A tryptophan on a strand of the molybdopterin synthase catalytic subunit from Pseudomonadota is the landmark of the site we are studying. Near it lie an aspartate, a loop tyrosine and a methionine, and from the methionine runs a helix that mixes very small residues with charged ones.

The target sequence: MRIDTRLTENPLRPEEELARFIAGLEGDGAVVSFTGLARPAGAEGQAVTGLFLDSYPGMTEASLEGIARDALERFEVSAVSVVHRCGRIGPGEAIVFAAAAARHRRAAFEAADYLMDRLKTDAAFWKREEGAGGPRWIEPTEADRAARARWSA

The starting design, a minibinder of 66 residues: MRTVEMAQYFEETDREVSATFDVSEDSEGKPMLRNPRLVSSDGKPITREEMVSLWEAALEYLEAEQ

Backbone model:
């Protein structure tokens, strides 16, 4: 069983991450992946010139690995991958790649969904948007928290 | 797997935050913290300052055990 997590300030290329993830698999029948992109408009529709994801060396990586490990333990999956950006991210750029591999598609879908719900609320990031109105710090939305809560035991 | 548990009170948010970390070793045998899980006494999101404070306190504890 395999966990691959990475935090990077460098551009994220989801197609390359997916290829790398698939290349490492042995006998799985399904792969599900998700790519999150930075939107050009903020939550209220105003123009956004940048997204900044603040992190902390060592700690943020540990939170990503913990989320990935929890997914591997919770679902019948053989591999999970999370590659997440930090620092400054431009509109339209990829922010996160999350993937799961399983014998059967249901487990792969559920694990990928779980990974994203956990990442949006539990990962050690602090977000701000930059735009015409200056910087705005962003917290998880009520919808994000509700999506996370459905995985609580 | 062993864990480290800590709690601190934070005046800026007027609440207690508790944290649990898993402990493992890196490739050179040095102890590492993993899988931070933090809970505030008021159930609201953890701030960066709170999480960093507990993370660093846990690292200091772990190094003092050496």
């Amino acid at each position: 069983m395999r966990i691959d997590t990475r935090l990077t300030e460098n551009p994220l290329r989801p197609e390359e991450e997916l290829a790398r993830f698939i290349a490492g698999l042995e006998g799985d029948g399904a792969v599900v992946s998700f790519t999150g992109l930075a939107r050009p408009a903020g939550a209220e529709g105003q123009a956004v010139t940048g997204l900044f994801l603040d992190s902390y060396p060592g700690m943020t990586e540990a939170s990503l690995e913990g989320i990935a490990r929890d997914a591997l333990e919770r679902f019948e999956v053989s591999a999970v991958s999370v590659v997440h950006r930090c620092g400054r991210i431009g509109p339209g750029e990829a922010i996160v790649f999350a993937a799961a591999a399983a014998r059967h598609r249901r487990a792969a879908f559920e694990a990928a969904d779980y990974l994203m719900d956990r990442l949006k609320t539990d990962a050690a990031f602090w977000k701000r948007e930059e735009g015409a109105g200056g910087p705005r710090w962003i917290e998880p939305t009520e919808a994000d928290r509700a999506a996370r809560a459905r995985w609580s035991a | 797997m062993r864990t480290v548990e800590m709690a601190q009170y934070f005046e800026e948010t007027d609440r207690e935050v508790s944290a649990t970390f898993d402990v493992s070793e890196d490739s050179e045998g040095k102890p590492m913290l993993r899988n931070p899980r933090l809970v505030s006494s008021d159930g609201k999101p953890i701030t960066r300052e709170e999480m960093v404070s507990l993370w660093e306190a846990a690292l200091e504890y772990l190094e003092a055990e050496q």

All the structures and binding outcomes discussed here are inferred by computation, and none has been measured.

In the starting model, the binder's helix covers the aromatic end of the site. Its Arg48 lies against target Asp54 and Trp126, forms a salt bridge with that aspartate and donates a hydrogen bond to the backbone of target Ser55. Binder Met51, Val52 and Trp55 gather around target Met59, while binder Glu56 hydrogen-bonds to target Tyr56. Along the target helix, binder Arg34 pairs with Glu65, binder Asn35 makes a backbone hydrogen bond with Ala62, and binder Pro36 rests on Ala62 and Ser63. This design is our initial running best.

The first mutant combines R34Y, P36K and R48M, and its affinity for the target is estimated to be far lower than that of the running best. Both arginines that formed salt bridges are gone, and a flexible lysine replaces the proline that sat on the target helix. The mutant cannot be placed reliably on the target, so lost charge pairing is an inference from the old contacts alone.

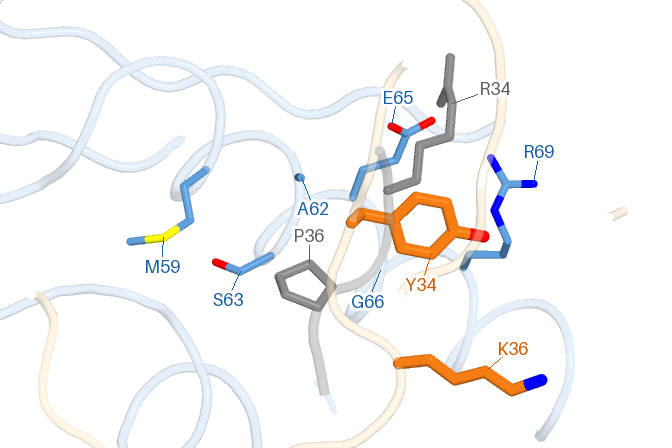
R34Y and P36K laid onto the earlier pose near target Ala62, Ser63, Glu65 and Arg69, with old side chains in gray, new ones in orange and target residues in blue. Only one of the repeated predictions is pictured each time, with dashes for its possible hydrogen bonds; a bond that most other predictions lack is treated as absent in the text.

The binder bearing R34K and R48Y is predicted to stick to the target far worse than the running best. No dependable pose emerges. Lysine preserves the charge at position 34, but tyrosine at 48 cannot form a salt bridge with target Asp54, which makes it the likelier suspect of the two.

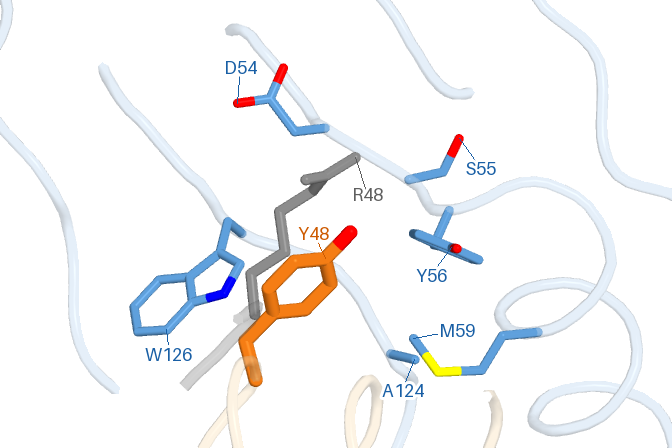
R48Y beside target Asp54, Ser55, Tyr56 and Trp126.

Benchmarked against the running best, the mutant with P36L, R48N and E56L ranks far lower for predicted binding. Its position on the target is uncertain, so we reason from chemistry. Asparagine is polar, but it is neutral and much shorter than the arginine that reached target Asp54. Leucine at 56 cannot make a side-chain hydrogen bond to target Tyr56, and leucine at 36 removes proline's restraint on the binder loop.

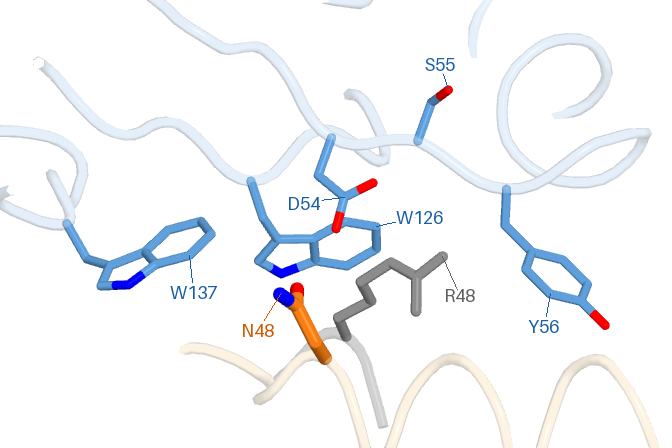
R48N laid onto the earlier pose, with target Asp54, Ser55, Tyr56 and Trp126.

With R48K and E56F, affinity is estimated to be lower than that of the running best. Binder Lys48 keeps a positive charge yet leaves target Asp54, lying instead against Asp122, Ala124 and Trp126 and hydrogen-bonding to the backbone of Phe125. Binder Phe56 touches target Tyr56 and Met59 but lacks the glutamate's hydrogen bond. The whole binder shifts, losing its salt bridge to target Glu65 and its backbone bond to target Ala62. Notice that new local contacts can come with losses at the other end of an interface.

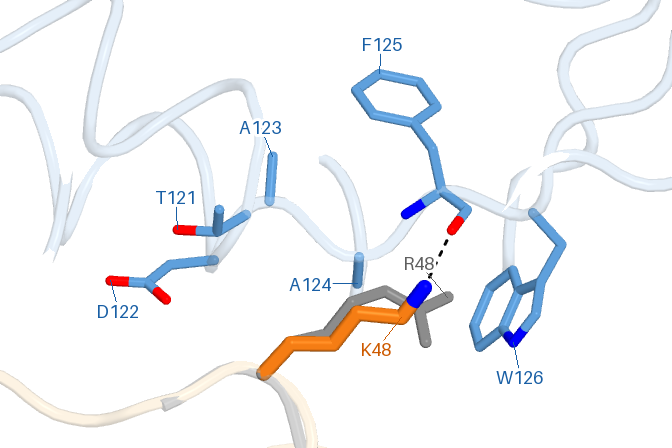
R48K near target Asp122, Ala124, Phe125 and Trp126, with the old binder laid onto the new pose.

A binder carrying R34K, N35L and R48F is expected to hold the target far more weakly than the running best. Phenylalanine could in principle lie against target Trp126, but it offers neither the charge nor the hydrogen bond donors of arginine. Leucine also changes the loop residue that sat on target Gly66. Without a trustworthy pose, we cannot separate these effects.

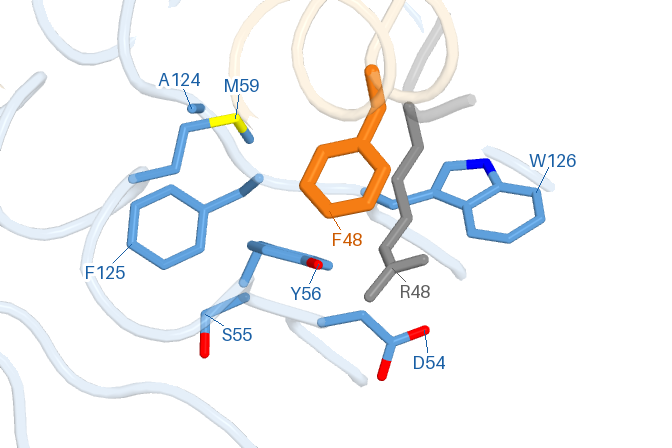
R48F among target Asp54, Tyr56, Met59 and Trp126.

Set against the running best, the R34K, R48K and V52A mutant ranks far lower for computed binding. The model settles on no convincing arrangement, although every charge is conserved. Lysine lacks arginine's flat, multiply hydrogen-bonding guanidinium group, and alanine would fill less of the space that binder Val52 occupies against target Tyr56 and Met59. Shape seems to matter as well as charge.

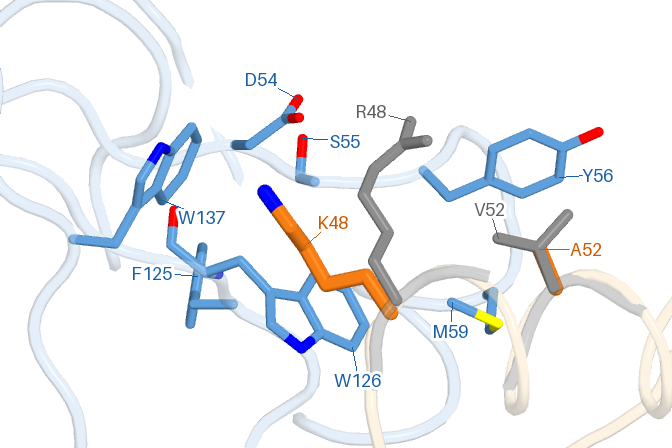
R48K and V52A laid onto the earlier pose, near target Asp54, Tyr56, Met59 and Trp126.

The affinity of the mutant with E25L, R34I and I46V is estimated to be higher than that of the running best. Binder Arg34 had paired with target Glu65, but it also sat close to the like charge of target Arg69. Ile34 instead lies on target Ala62 and Gly66, whose small size leaves room for a branched hydrocarbon. Target Arg69 now hydrogen-bonds to binder Ser24 and to the backbone of binder Leu25, a position that had no steady contact before, and binder Met32 settles on target Ala62 and Glu65.

There are costs: in this model binder Val46 lacks the backbone bond that Ile46 made to target Trp126, binder Asn35 loses its contacts with Ala62 and Gly66, and binder Pro36 leaves Ala62. Relief of repulsion and better packing plausibly outweigh these losses, though no single swap is isolated. All three are carried forward.

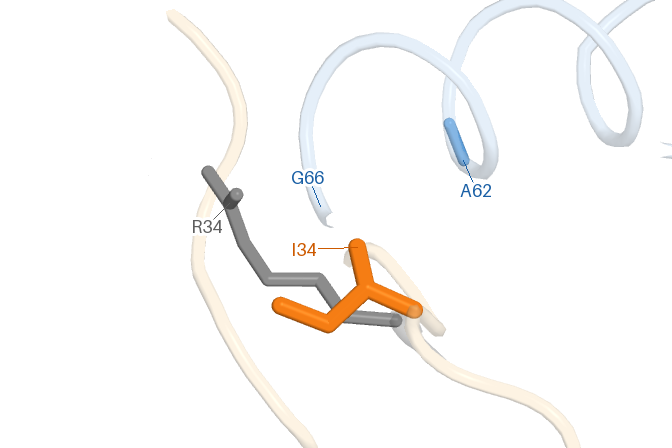
R34I beside target Ala62 and Gly66, with the old binder laid onto the new pose.

Adding L25V, R48L and E56I gives a binder predicted to stick far worse than this running best. It has no well-defined placement. The bond from position 25 to target Arg69 uses the backbone and could survive in valine, whereas hydrocarbon side chains at 48 and 56 cannot reproduce the polar links to target Asp54, Ser55 and Tyr56.

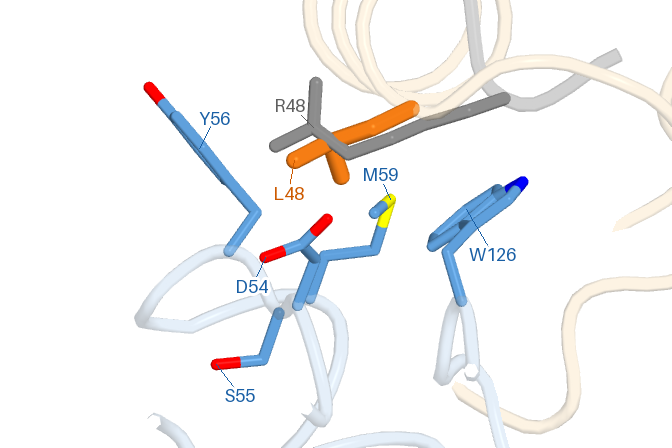
R48L next to target Asp54, Ser55, Tyr56 and Trp126.

Compared with the running best, the S24W, L25S and M51N mutant ranks far lower for modelled binding. A bulky ring replaces the serine that bonded to target Arg69, and a short polar amide replaces the methionine that lay against target Met59 and Trp126. Either could be damaging, but the predicted complex is too uncertain to tell us.

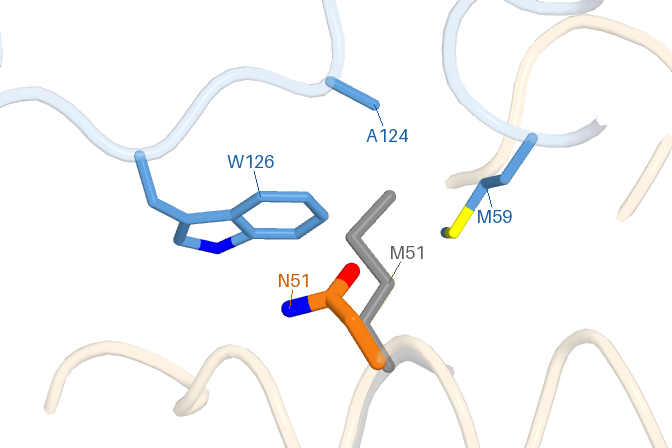
M51N with target Met59, Ala124 and Trp126.

For R48A with M51F, the estimated affinity is far below that of the running best. Alanine removes nearly all of the side chain that spanned target Asp54 and Trp126, while phenylalanine puts a rigid ring where a flexible chain had fitted. No reliable pose is found, and added bulk at one position evidently fails to offset its removal at the other.

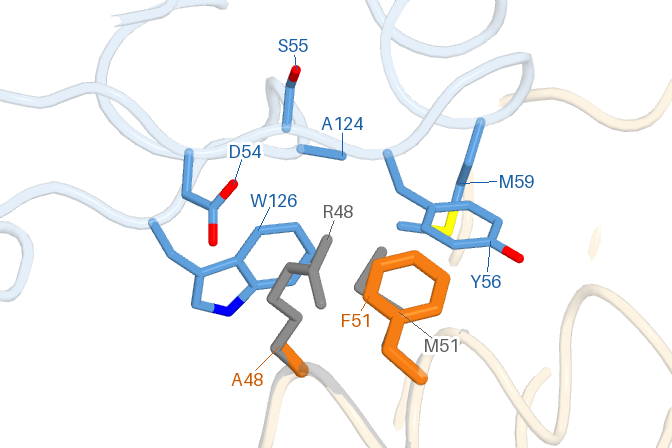
R48A and M51F laid onto the earlier pose, with target Asp54, Met59, Ala124 and Trp126.

The binder bearing M6R, M32L and E49D is predicted to stick better than the running best. Binder Leu32 touches target Ala62 and Glu65 just as methionine did, and positions 6 and 49 make no steady target contact before or after. Leucine has less flexibility to lose on binding, but the contacts themselves do not explain the gain. These three swaps join the running best.

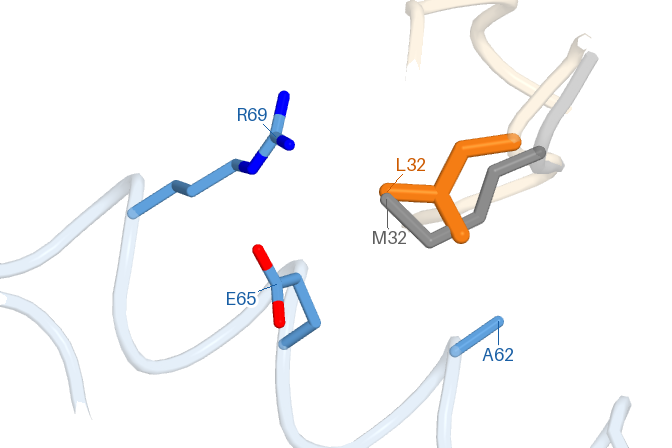
M32L near target Ala62, Glu65 and Arg69.

Benchmarked against the running best, the A19M, S24D and M51F mutant ranks far lower for predicted binding. Binder Asp24 turns a hydrogen bond with target Arg69 into a salt bridge, Phe51 keeps the methionine's target partners Met59, Ala124 and Trp126, and position 19 stays out of contact. Elsewhere, binder Ile34 and Asn35 gain contacts on the target helix, while binder Leu25 loses its bond to Arg69 and binder Leu32 comes away from Ala62 and Glu65. That rearrangement, or a poorer fit of the ring, may be responsible. An extra salt bridge does not guarantee an improvement.

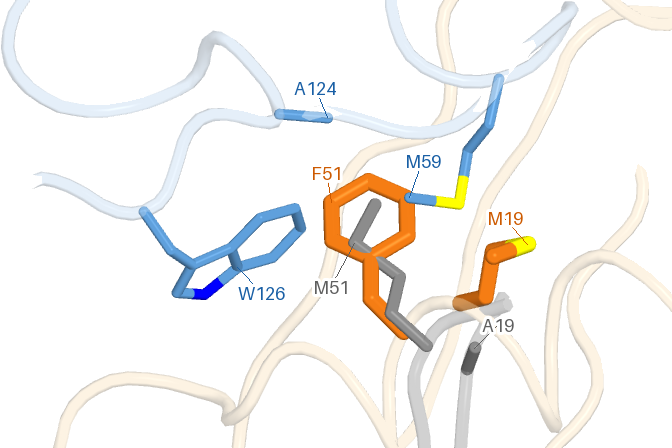
M51F and A19M, shown with target Met59, Ala124 and Trp126.

The affinity of the D14G, D42N and L62V mutant is estimated to be close to that of the running best. None of these binder positions touches the target steadily in either form, which fits the neutral result. The swaps are not kept.

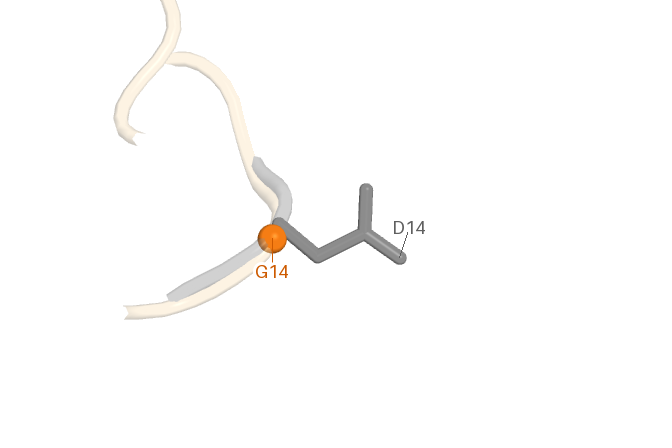
D14G, with no target residue close enough to be drawn.

With A7T, M51L and W55Y, the binder is expected to stick far worse than the running best. Binder Leu51 still meets target Met59 and Trp126 but no longer reaches Ala124. Binder Tyr55 stays on target Tyr56 and Met59 and adds a hydrogen bond to the Met59 backbone, yet gives up the contact that tryptophan made with Gly58. Position 7 makes no steady contact. Although binder Glu56 gains packing against target Tyr56, binder Pro45 leaves target Glu139, and the backbone bond from binder Val46 to target Trp126, present again in the running best, is lost. Less complete coverage of this patch is a reasonable explanation.

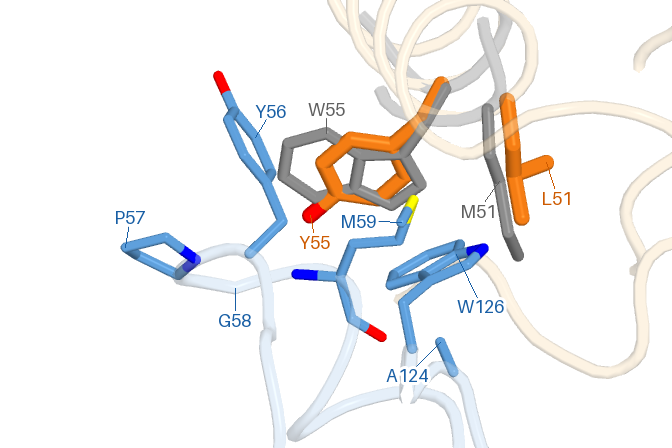
W55Y and M51L near target Tyr56, Gly58, Met59, Ala124 and Trp126.

Relative to the running best, the L32D, M51F and W55Y mutant ranks far lower for computed binding. It yields no credible pose. Aspartate would put a negative charge where binder Leu32 lay against target Ala62 and the negative Glu65, while the other two swaps reshape the binder's surface around target Met59.

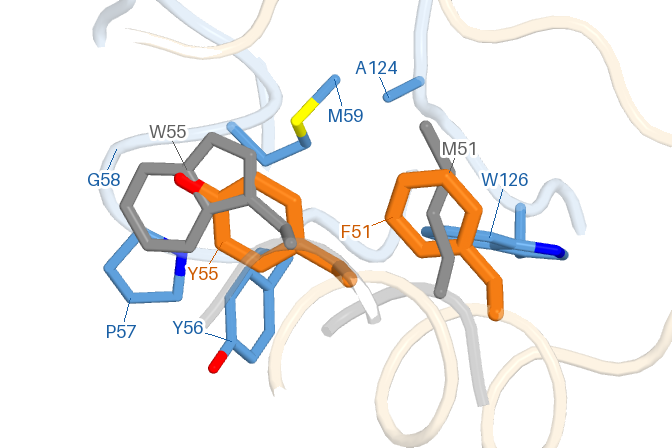
M51F and W55Y beside target Tyr56, Gly58, Met59 and Trp126.

The L38A and L62V mutant has an estimated affinity higher than that of the running best. Neither binder position contacts the target steadily, and the interface changes little: binder Pro36 gains contact with target Ser63, and binder Met51 loses it with target Ala124. The contacts offer no clear explanation, though an adjustment within the binder's fold is possible. L62V appeared earlier in a neutral mutant, but with different partners, so we cannot firmly credit L38A. Both swaps are carried forward.

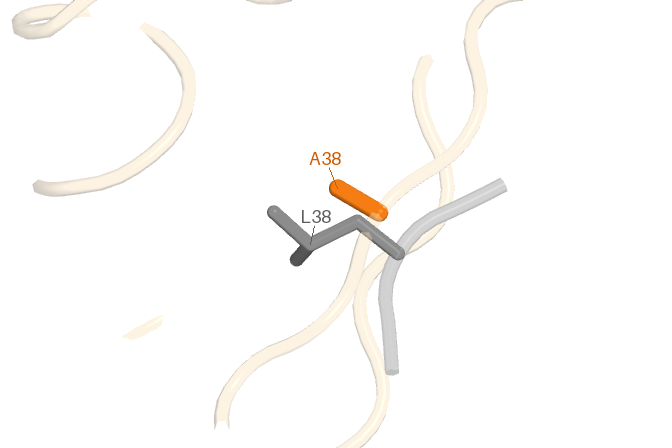
L38A, with no target residue near enough to appear.

The binder bearing L32A, P36M and R48V is predicted to stick far worse than the running best. Its placement is unresolved. Alanine shortens the side chain that covered target Ala62 and Glu65, methionine replaces the proline on target Ser63, and valine has neither the reach nor the charge to pair with target Asp54.

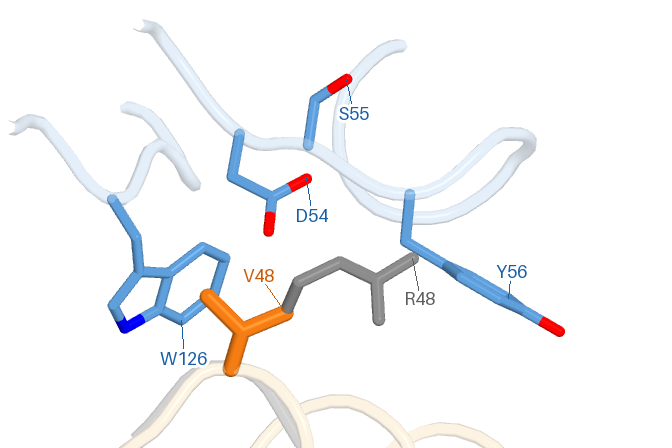
R48V laid onto the earlier pose, near target Asp54, Ser55, Tyr56 and Trp126.

The best design overall therefore carries M6R, E25L, M32L, R34I, L38A, I46V, E49D and L62V. It ranks far above the start for predicted binding, and its interface is modelled with confidence.

Its sequence: MRTVERAQYFEETDREVSATFDVSLDSEGKPLLINPRAVSSDGKPVTRDEMVSLWEAALEYVEAEQ

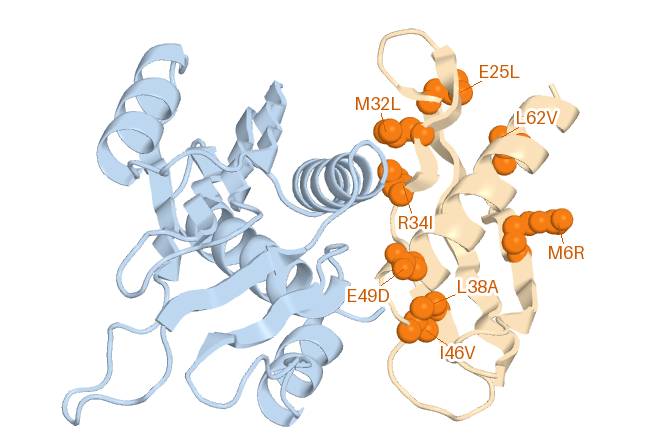
The whole final complex, with the target in pale blue, the binder in pale orange and the side chains that differ from the start as orange spheres.

What does this target want from a binder? The predictions favor arginine at binder position 48, where one side chain pairs with target Asp54, bonds to the Ser55 backbone and lies against Tyr56 and Trp126. Every mutant replacing it fares worse, even with lysine, although each also carries other swaps. Next to it they favor a flexible methionine at 51, valine at 52 and a broad tryptophan at 55 around target Met59, with Glu56 hydrogen-bonding to target Tyr56. In the preceding binder loop, Pro45 meets target Glu139 and the Val46 backbone bonds to target Trp126.

Along the target helix, the predictions favor medium-sized hydrophobic residues, binder Leu32 and Ile34, over the surface formed by Ala62, Glu65 and Gly66, with binder Pro36 on Ser63. Uncharged hydrogen-bonding groups complete the interface: binder Ser24 and the Leu25 backbone engage target Arg69, and binder Asn35 engages target Asp70 and Arg118. With the caution due to swaps tested in groups, the predictions argue against replacing Arg48 or Met51, shrinking the side chains at 52 or 55, placing aspartate at 24 or 32, or leaving a positive charge at 34 beside target Arg69.